Client: The target is the YHS domain-containing protein from a Leptospiraceae bacterium: MRTILFTILLLSLSSAIGAREIYVKDGLGNSGYDVVSYFTDGKAIRGNPFYESKYLGVTWRFSSEANKKLFDANPEKYMPQYGGYCAWAVAEKDELYPTDPKAFAIKNGKLYLNYDEDVQSDWLEDAERFIQKADKNWKHHQ

The starting nanobody is: QVQLQESGGGLVQAGGSLRLSCAASGSSFTFKIMGWYRQAPGKQREFVAISFDDGTRYAGSVKGRFTISRDNAKNTVYLQMNSLEPEDTAVYYCNVFRKTRDYWGQGTQVTVSA

Here is the predicted structure of the unmutated complex.
Amino acid sequence: MRTILFTILLLSLSSAIGAREIYVKDGLGNSGYDVVSYFTDGKAIRGNPFYESKYLGVTWRFSSEANKKLFDANPEKYMPQYGGYCAWAVAEKDELYPTDPKAFAIKNGKLYLNYDEDVQSDWLEDAERFIQKADKNWKHHQ
Amino acid sequence: QVQLQESGGGLVQAGGSLRLSCAASGSSFTFKIMGWYRQAPGKQREFVAISFDDGTRYAGSVKGRFTISRDNAKNTVYLQMNSLEPEDTAVYYCNVFRKTRDYWGQGTQVTVSA
């Protein structure tokens, strides 16, 4: 039993101890976009239902079998920071906002996502400071 | 100029329910991100619930008791508060967020008596 509490099905609201907050849209991590392609191709590519993996209880889709194999060999390398929630919102609001898979950046080998392109633009102007703030705040959501 | 008007606050006994409403006016656009925050006396403002285009989130202390909903045609967000507890006593603020800016209402008092 992953949770000790009475209500497994009640965890649709997600308060599991030790559970990692991961952004899910329509049952898919990163809105069904390939998390590996940001690293290999430098762009957001929609995943294919034929290439899926489960990791941390979340379904992830990939644009190719090669990218699926890369993820399966080392999923933590490709996992987005802050579970795939908005990096700006974690930094400035200490809150979990959804993300646009096209509003991304890789900084020091790590994937950061933001709510939309407007938020991404503001985030990029001071990314190191926002990362430091979000890294501290993210501890509140673990 | 965006204006937010909360309504529906009041006094209720523990275990009771209230429904808050907040209408956004003074704007020609529909807000995608609308939410509720609260501030108890002597405490900092805290998150309660938020509605995005395609989902909602709740503070842990209100999950299962509070439900956020919205009517985009009216630019209005609602908070249904059930099973109220004295610890829910606070001024409740409506919030909308757009382009890294927050807009706030003036607040509506909710008081939950034991």

Consultant: Every structure and effect on binding here is a computed prediction, presumably a reasonable guess, but not a measurement.

Client: Numbering sequentially along each chain, would you keep the nanobody mutant Ile50Leu/Asp102Gly or drop it?

Consultant: Either way; predicted binding hardly shifts, so the starting design remains the incumbent. In CDR2, leucine rests against target Tyr97 as isoleucine does. In CDR3, glycine gives up a salt bridge to target Lys93, but a new one between binder Lys32 and target Asp116 may compensate.

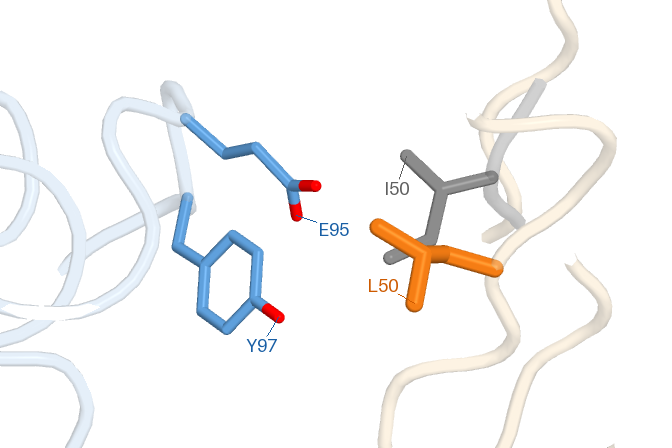
Ile50Leu near target Glu95 and Tyr97, with the old side chain gray, the new orange and target residues blue. These views use one predicted model apiece and draw its polar contacts as dashes; some don't hold up in repeat predictions, and the text doesn't count them.

Client: What is the expected affinity change for Lys32Val/Asp54Glu?

Consultant: A large decrease, with no reliable binding pose. In the incumbent, CDR1's Lys32 only grazes target Tyr115, while CDR2's Asp54 pairs with target Lys25. Glutamate keeps the charge, so length may matter, but either replacement could be responsible.

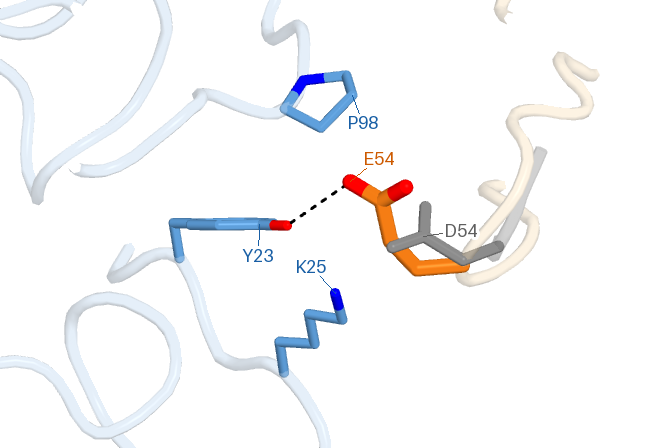
Asp54Glu near target Tyr23, Lys25 and Pro98.

Client: Does Phe52Met/Asp54Thr compromise binding relative to the incumbent?

Consultant: Yes, severely, in a prediction that yields no dependable pose. CDR2 gives up both the ring lying against target Tyr97 and Pro98 and the charge facing target Lys25, plausibly two anchors.

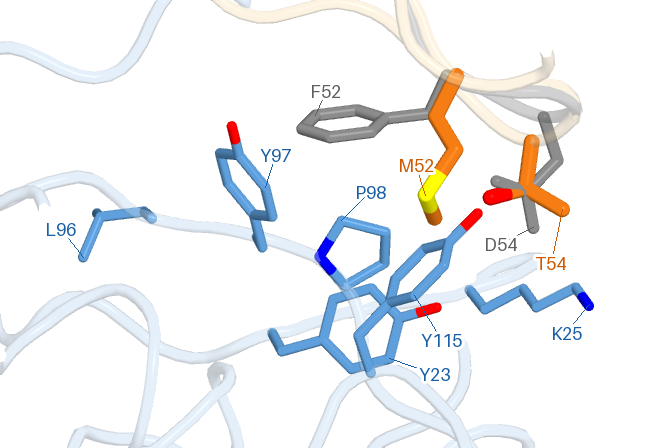
Phe52Met/Asp54Thr overlaid on the incumbent's pose, near target Lys25, Tyr97 and Pro98.

Client: Does Arg57Gln/Lys99Asn leave binding intact?

Consultant: No, it impairs predicted binding. CDR2's Arg57 forms a salt bridge to target Glu21, hydrogen-bonds to Tyr85 and leans on Leu96; glutamine merely brushes the last two. In CDR3, asparagine nearly loses Lys99's contact with target Asp118. These shorter, neutral side chains probably lack the reach or charge.

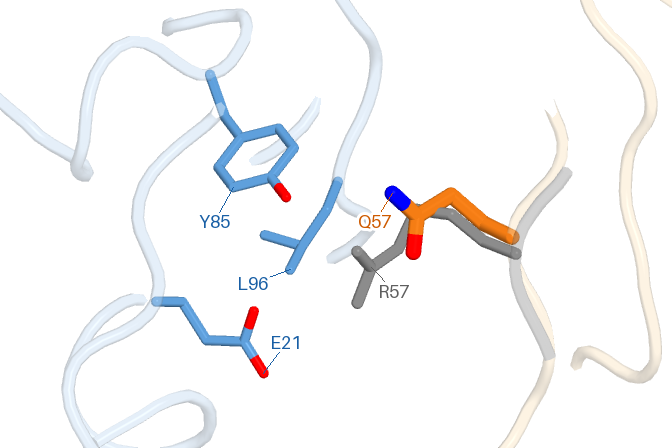
Arg57Gln near target Glu21, Tyr85 and Leu96.

Client: Tell me plainly whether Lys32Met/Ile50Tyr/Arg57Phe helps or harms.

Consultant: It harms predicted binding greatly. Met32 settles against target Tyr115 and Tyr50 adds a hydrogen bond to target Glu95, but Phe57 loses arginine's polar contacts. The pose shifts, separating binder Phe52 from target Tyr97 and bringing binder Asp54 near target Asp26, a likely repulsion.

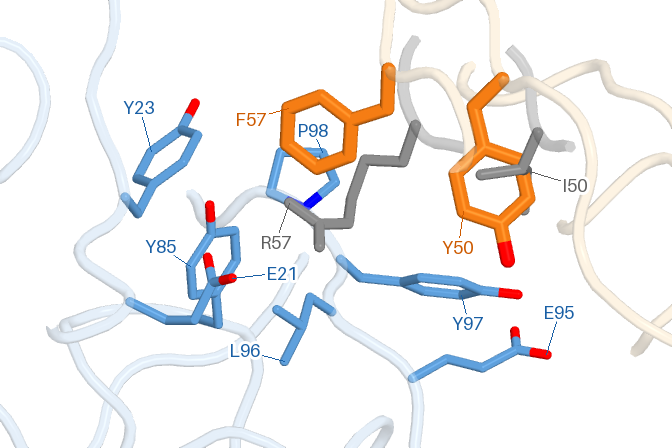
Ile50Tyr/Arg57Phe near target Glu21, Tyr85, Glu95 and Tyr97.

Client: Would Ile33Val/Phe52Trp/Arg57Pro help or hurt the interaction?

Consultant: It is predicted to hurt badly, and no trustworthy pose emerges. CDR1's Ile33 normally nestles against target Tyr97 and Tyr115. Shrinking it, enlarging the ring at 52 or constraining the backbone with proline could each spoil the fit.

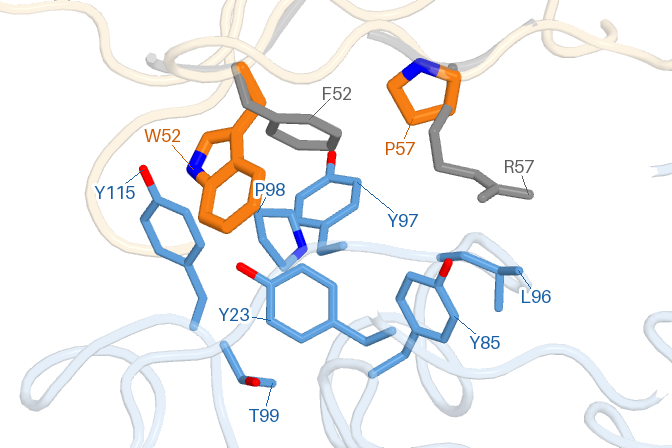
Phe52Trp/Arg57Pro overlaid on the incumbent's pose, near target Leu96, Tyr97 and Pro98.

Client: Would you keep Ser28Thr/Phe31Leu/Phe97Leu or drop it?

Consultant: Keep it; predicted binding improves, making this the incumbent. CDR1 positions 28 and 31 make no lasting contact before or after. CDR3's Phe97 touches target Trp88, Lys93 and Tyr97, whereas leucine here retains only Trp88. Binder Arg57 loses its bond to target Tyr85, but binder Lys32 and Phe52 now meet target Tyr115, and Lys32 pairs with target Asp116. The smaller Leu97 may let the loops settle, though no replacement is isolated.

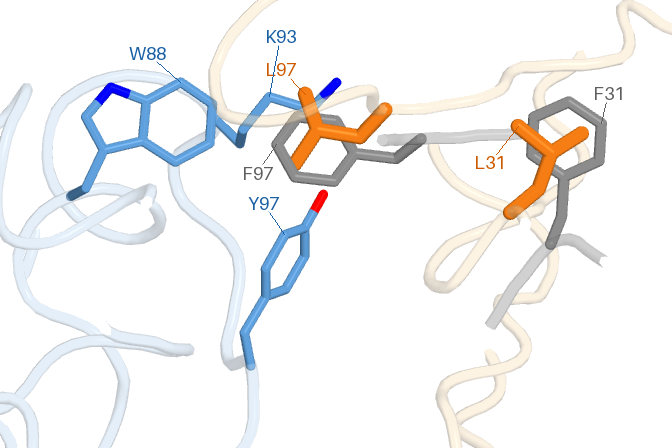
Phe31Leu/Phe97Leu with target Trp88, Lys93 and Tyr97.

Client: What affinity change is expected for Ile33Tyr/Asp54Asn?

Consultant: A large decrease. Tyr33 hydrogen-bonds to target Tyr97 but loses isoleucine's contact with target Tyr115. Asn54, similar in size to aspartate but neutral, loses the salt bridge to target Lys25. Both losses may contribute.

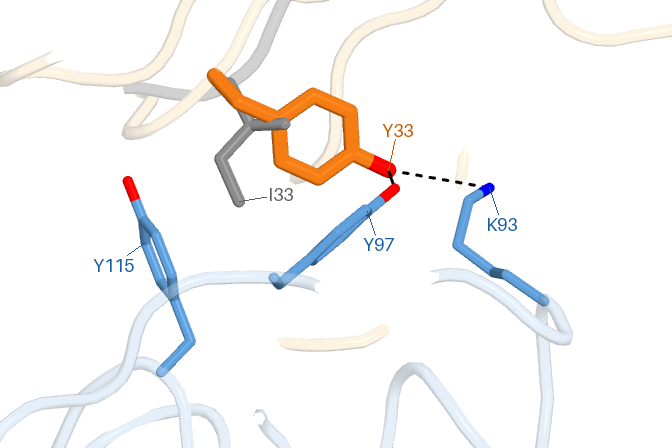
Ile33Tyr near target Lys93, Tyr97 and Tyr115.

Client: Does Ile33Leu/Ile50Val compromise binding?

Consultant: Yes, modelled binding weakens. Leu33 keeps target Tyr97 but loses Tyr115, as does binder Phe52, and the shorter Val50 no longer reaches Tyr97. These tyrosines seem to need a matching shape as well as hydrophobicity.

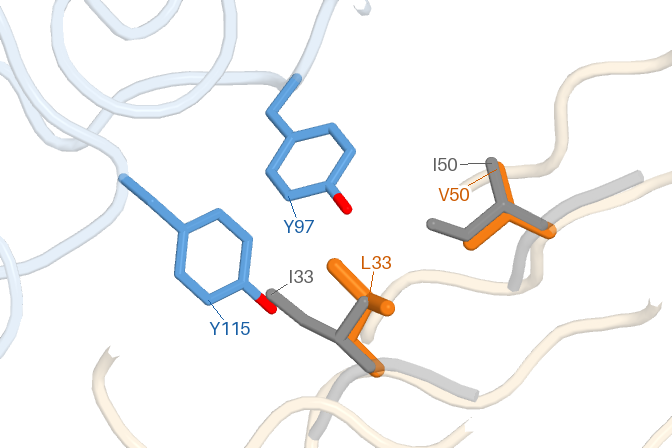
Ile33Leu/Ile50Val near target Tyr97 and Tyr115.

Client: Does Asp53Ala/Thr100His leave binding intact?

Consultant: No, predicted binding falls sharply. In CDR2, Ala53 gains a backbone hydrogen bond to target Tyr115, which aspartate only skims. In CDR3, His100 keeps threonine's contacts with target Trp88 and Asp122 but loses Val119, while binder Lys99 lets go of target Asp118 and Asp122. Histidine may be too bulky against this helix.

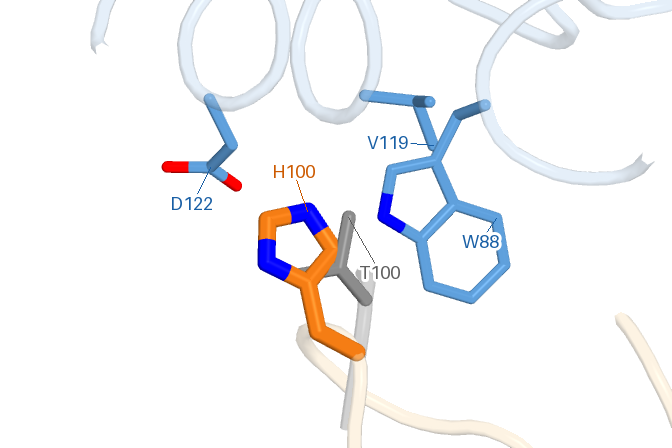
Thr100His near target Trp88, Val119 and Asp122.

Client: Plainly, does Arg57Phe/Asp102Glu help or harm?

Consultant: Neither, really, by prediction, so the incumbent stays. Phe57 loses arginine's contact with target Leu96. Glu102 preserves the salt bridge to target Lys93, which gains a hydrogen bond from binder Asn95. The effects may cancel, or both be small.

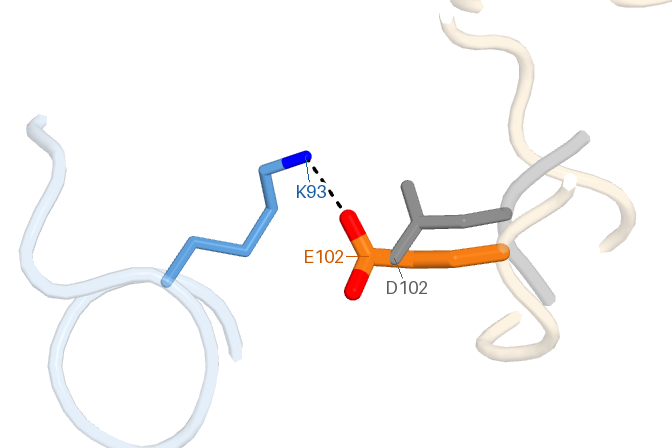
Asp102Glu beside target Lys93.

Client: Would Lys99Arg/Asp102Glu help or hurt?

Consultant: It helps predicted binding and becomes the incumbent. Lys99 touches target Asp118 and Asp122 but forms a salt bridge only with Asp122. Arginine bridges both and hydrogen-bonds to Asp118's backbone, probably because its broad guanidinium group offers several donors. Glu102 may contribute too: it holds target Lys93, which gains hydrogen bonds from binder Tyr37 and Asn95.

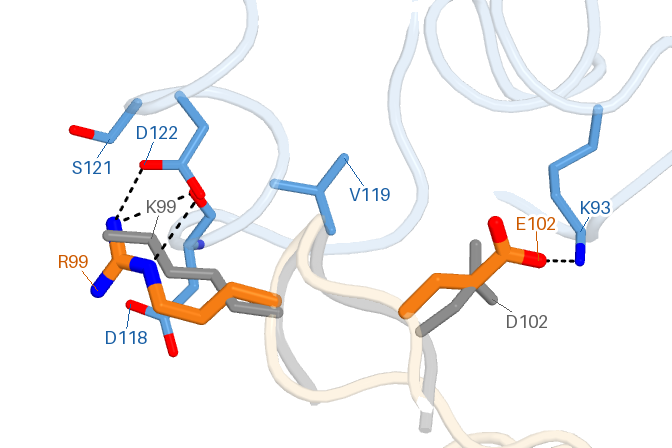
Lys99Arg/Asp102Glu near target Lys93, Asp118 and Asp122.

Client: Keep or drop Lys32Ala/Ile33Val?

Consultant: Drop it; computed binding suffers. Alanine loses lysine's contact with target Tyr115 and salt bridge to Asp116, and binder Arg99 loses its bridge to target Asp118. Val33 still touches both target tyrosines, so Ala32 is the likelier cause.

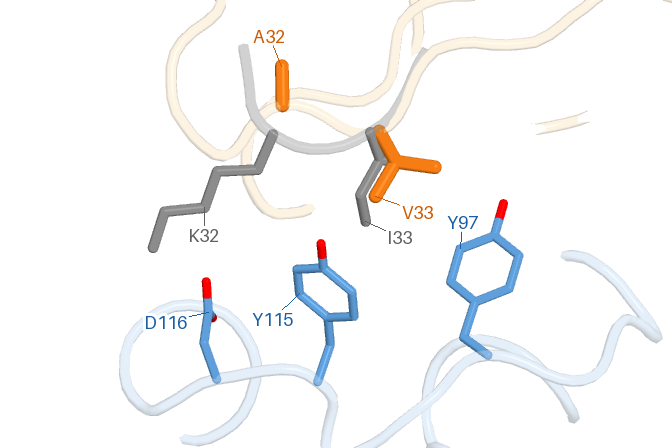
Lys32Ala/Ile33Val near target Tyr97, Tyr115 and Asp116.

Client: What is the expected affinity change for Arg98Lys/Arg99Gly?

Consultant: A decrease. Neither residue at CDR3 position 98 holds onto the target, whereas glycine at 99 surrenders both salt bridges and the backbone hydrogen bond. Leaving target Asp118 and Asp122 without that partner probably explains it.

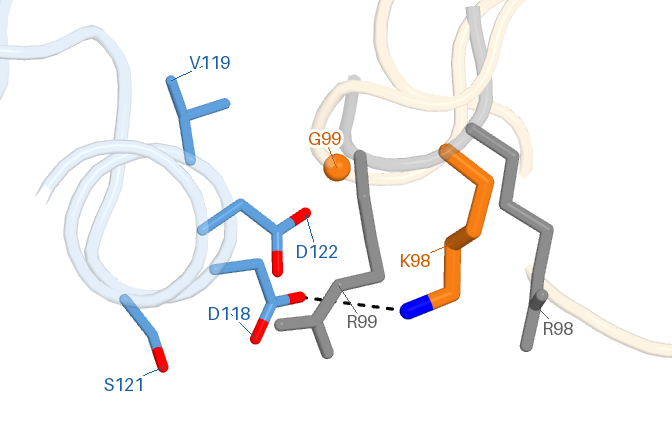
Arg98Lys/Arg99Gly with target Asp118, Val119 and Asp122.

Client: Does Phe52Val/Arg57Thr compromise binding?

Consultant: Yes, the predicted loss is large. Val52 keeps target Pro98 and Tyr115 but loses Tyr97, and Thr57 loses arginine's hold on target Leu96. The salt bridges from binder Lys32 and Asp54 also vanish, suggesting that the disturbance spreads across both loops.

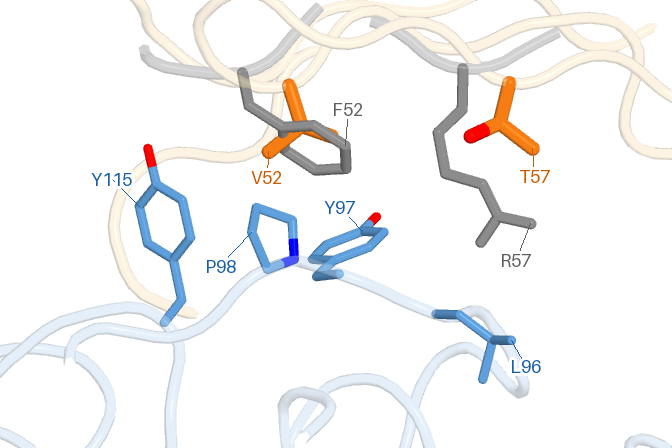
Phe52Val/Arg57Thr near target Leu96, Tyr97, Pro98 and Tyr115.

Client: Does Arg57Trp/Leu97Phe leave binding intact?

Consultant: No, modelled binding is much weaker. Trp57 spreads over target Leu96, Tyr97 and Pro98 but lacks arginine's hydrogen bond to Leu96's backbone. Binder Phe97 keeps target Trp88 and trades Tyr97 for Lys93, against which binder Glu102 stops packing. Crowding is possible, but the contacts don't explain so large a loss.

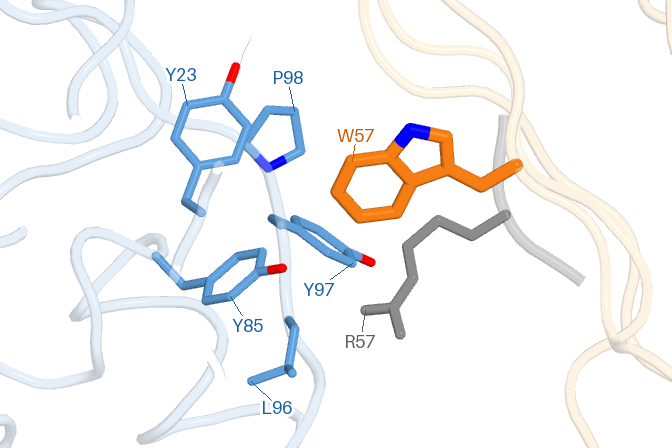
Arg57Trp near target Leu96, Tyr97 and Pro98.

Client: Tell me plainly whether Leu31Phe/Asp53Glu helps or harms.

Consultant: It helps predicted binding and becomes the incumbent. The restored Phe31, like leucine, makes no persistent contact. Glu53 keeps the backbone hydrogen bond to target Tyr115 and adds one from its longer side chain, which may outweigh approaching the like-charged target Asp116.

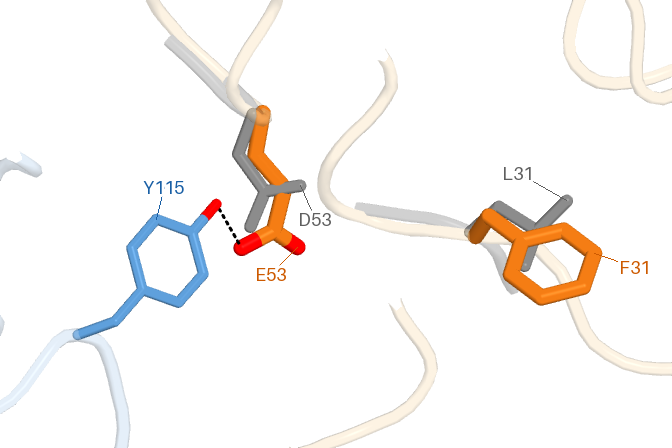
Leu31Phe/Asp53Glu with target Tyr115.

Client: Which design is best overall?

Consultant: This incumbent, Ser28Thr/Asp53Glu/Phe97Leu/Lys99Arg/Asp102Glu, has a confidently modelled interface and is predicted to bind far better than the start: QVQLQESGGGLVQAGGSLRLSCAASGSTFTFKIMGWYRQAPGKQREFVAISFEDGTRYAGSVKGRFTISRDNAKNTVYLQMNSLEPEDTAVYYCNVLRRTREYWGQGTQVTVSA

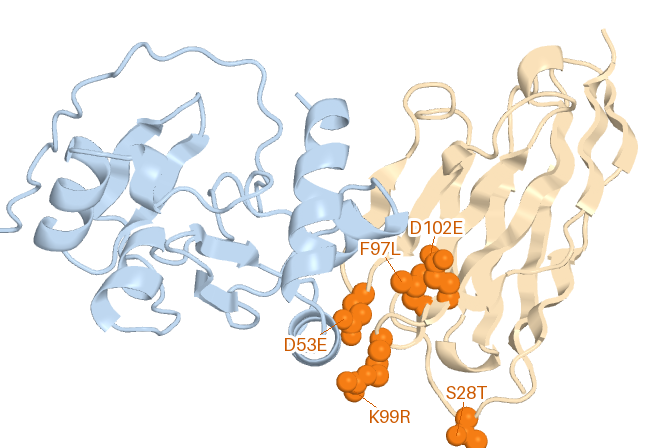
The final complex, with the target pale blue, the binder pale orange and side chains differing from the start as orange spheres.

Client: What does this target want from a binder?

Consultant: The predictions favor a closely fitted hydrophobic center: binder Ile33, Ile50 and Phe52 against the target's Tyr97, Pro98 and Tyr115 patch, with modestly sized Leu97 and Thr100 against target Trp88. Around it they favor complementary charges: binder Lys32 for target Asp116, Asp54 for target Lys25, Arg99 for target Asp118 and Asp122, and, less critically, Glu102 for target Lys93. Binder Tyr37, Glu53 and Asn95 add hydrogen bonds.

They disfavor reshaping binder positions 33 and 52, enlarging 100, altering Asp54 or removing the positive charges at 32 and 99. Arg57 is safest retained, although one mutant tolerates phenylalanine there. Because the replacements come in groups, each single-position preference remains an inference.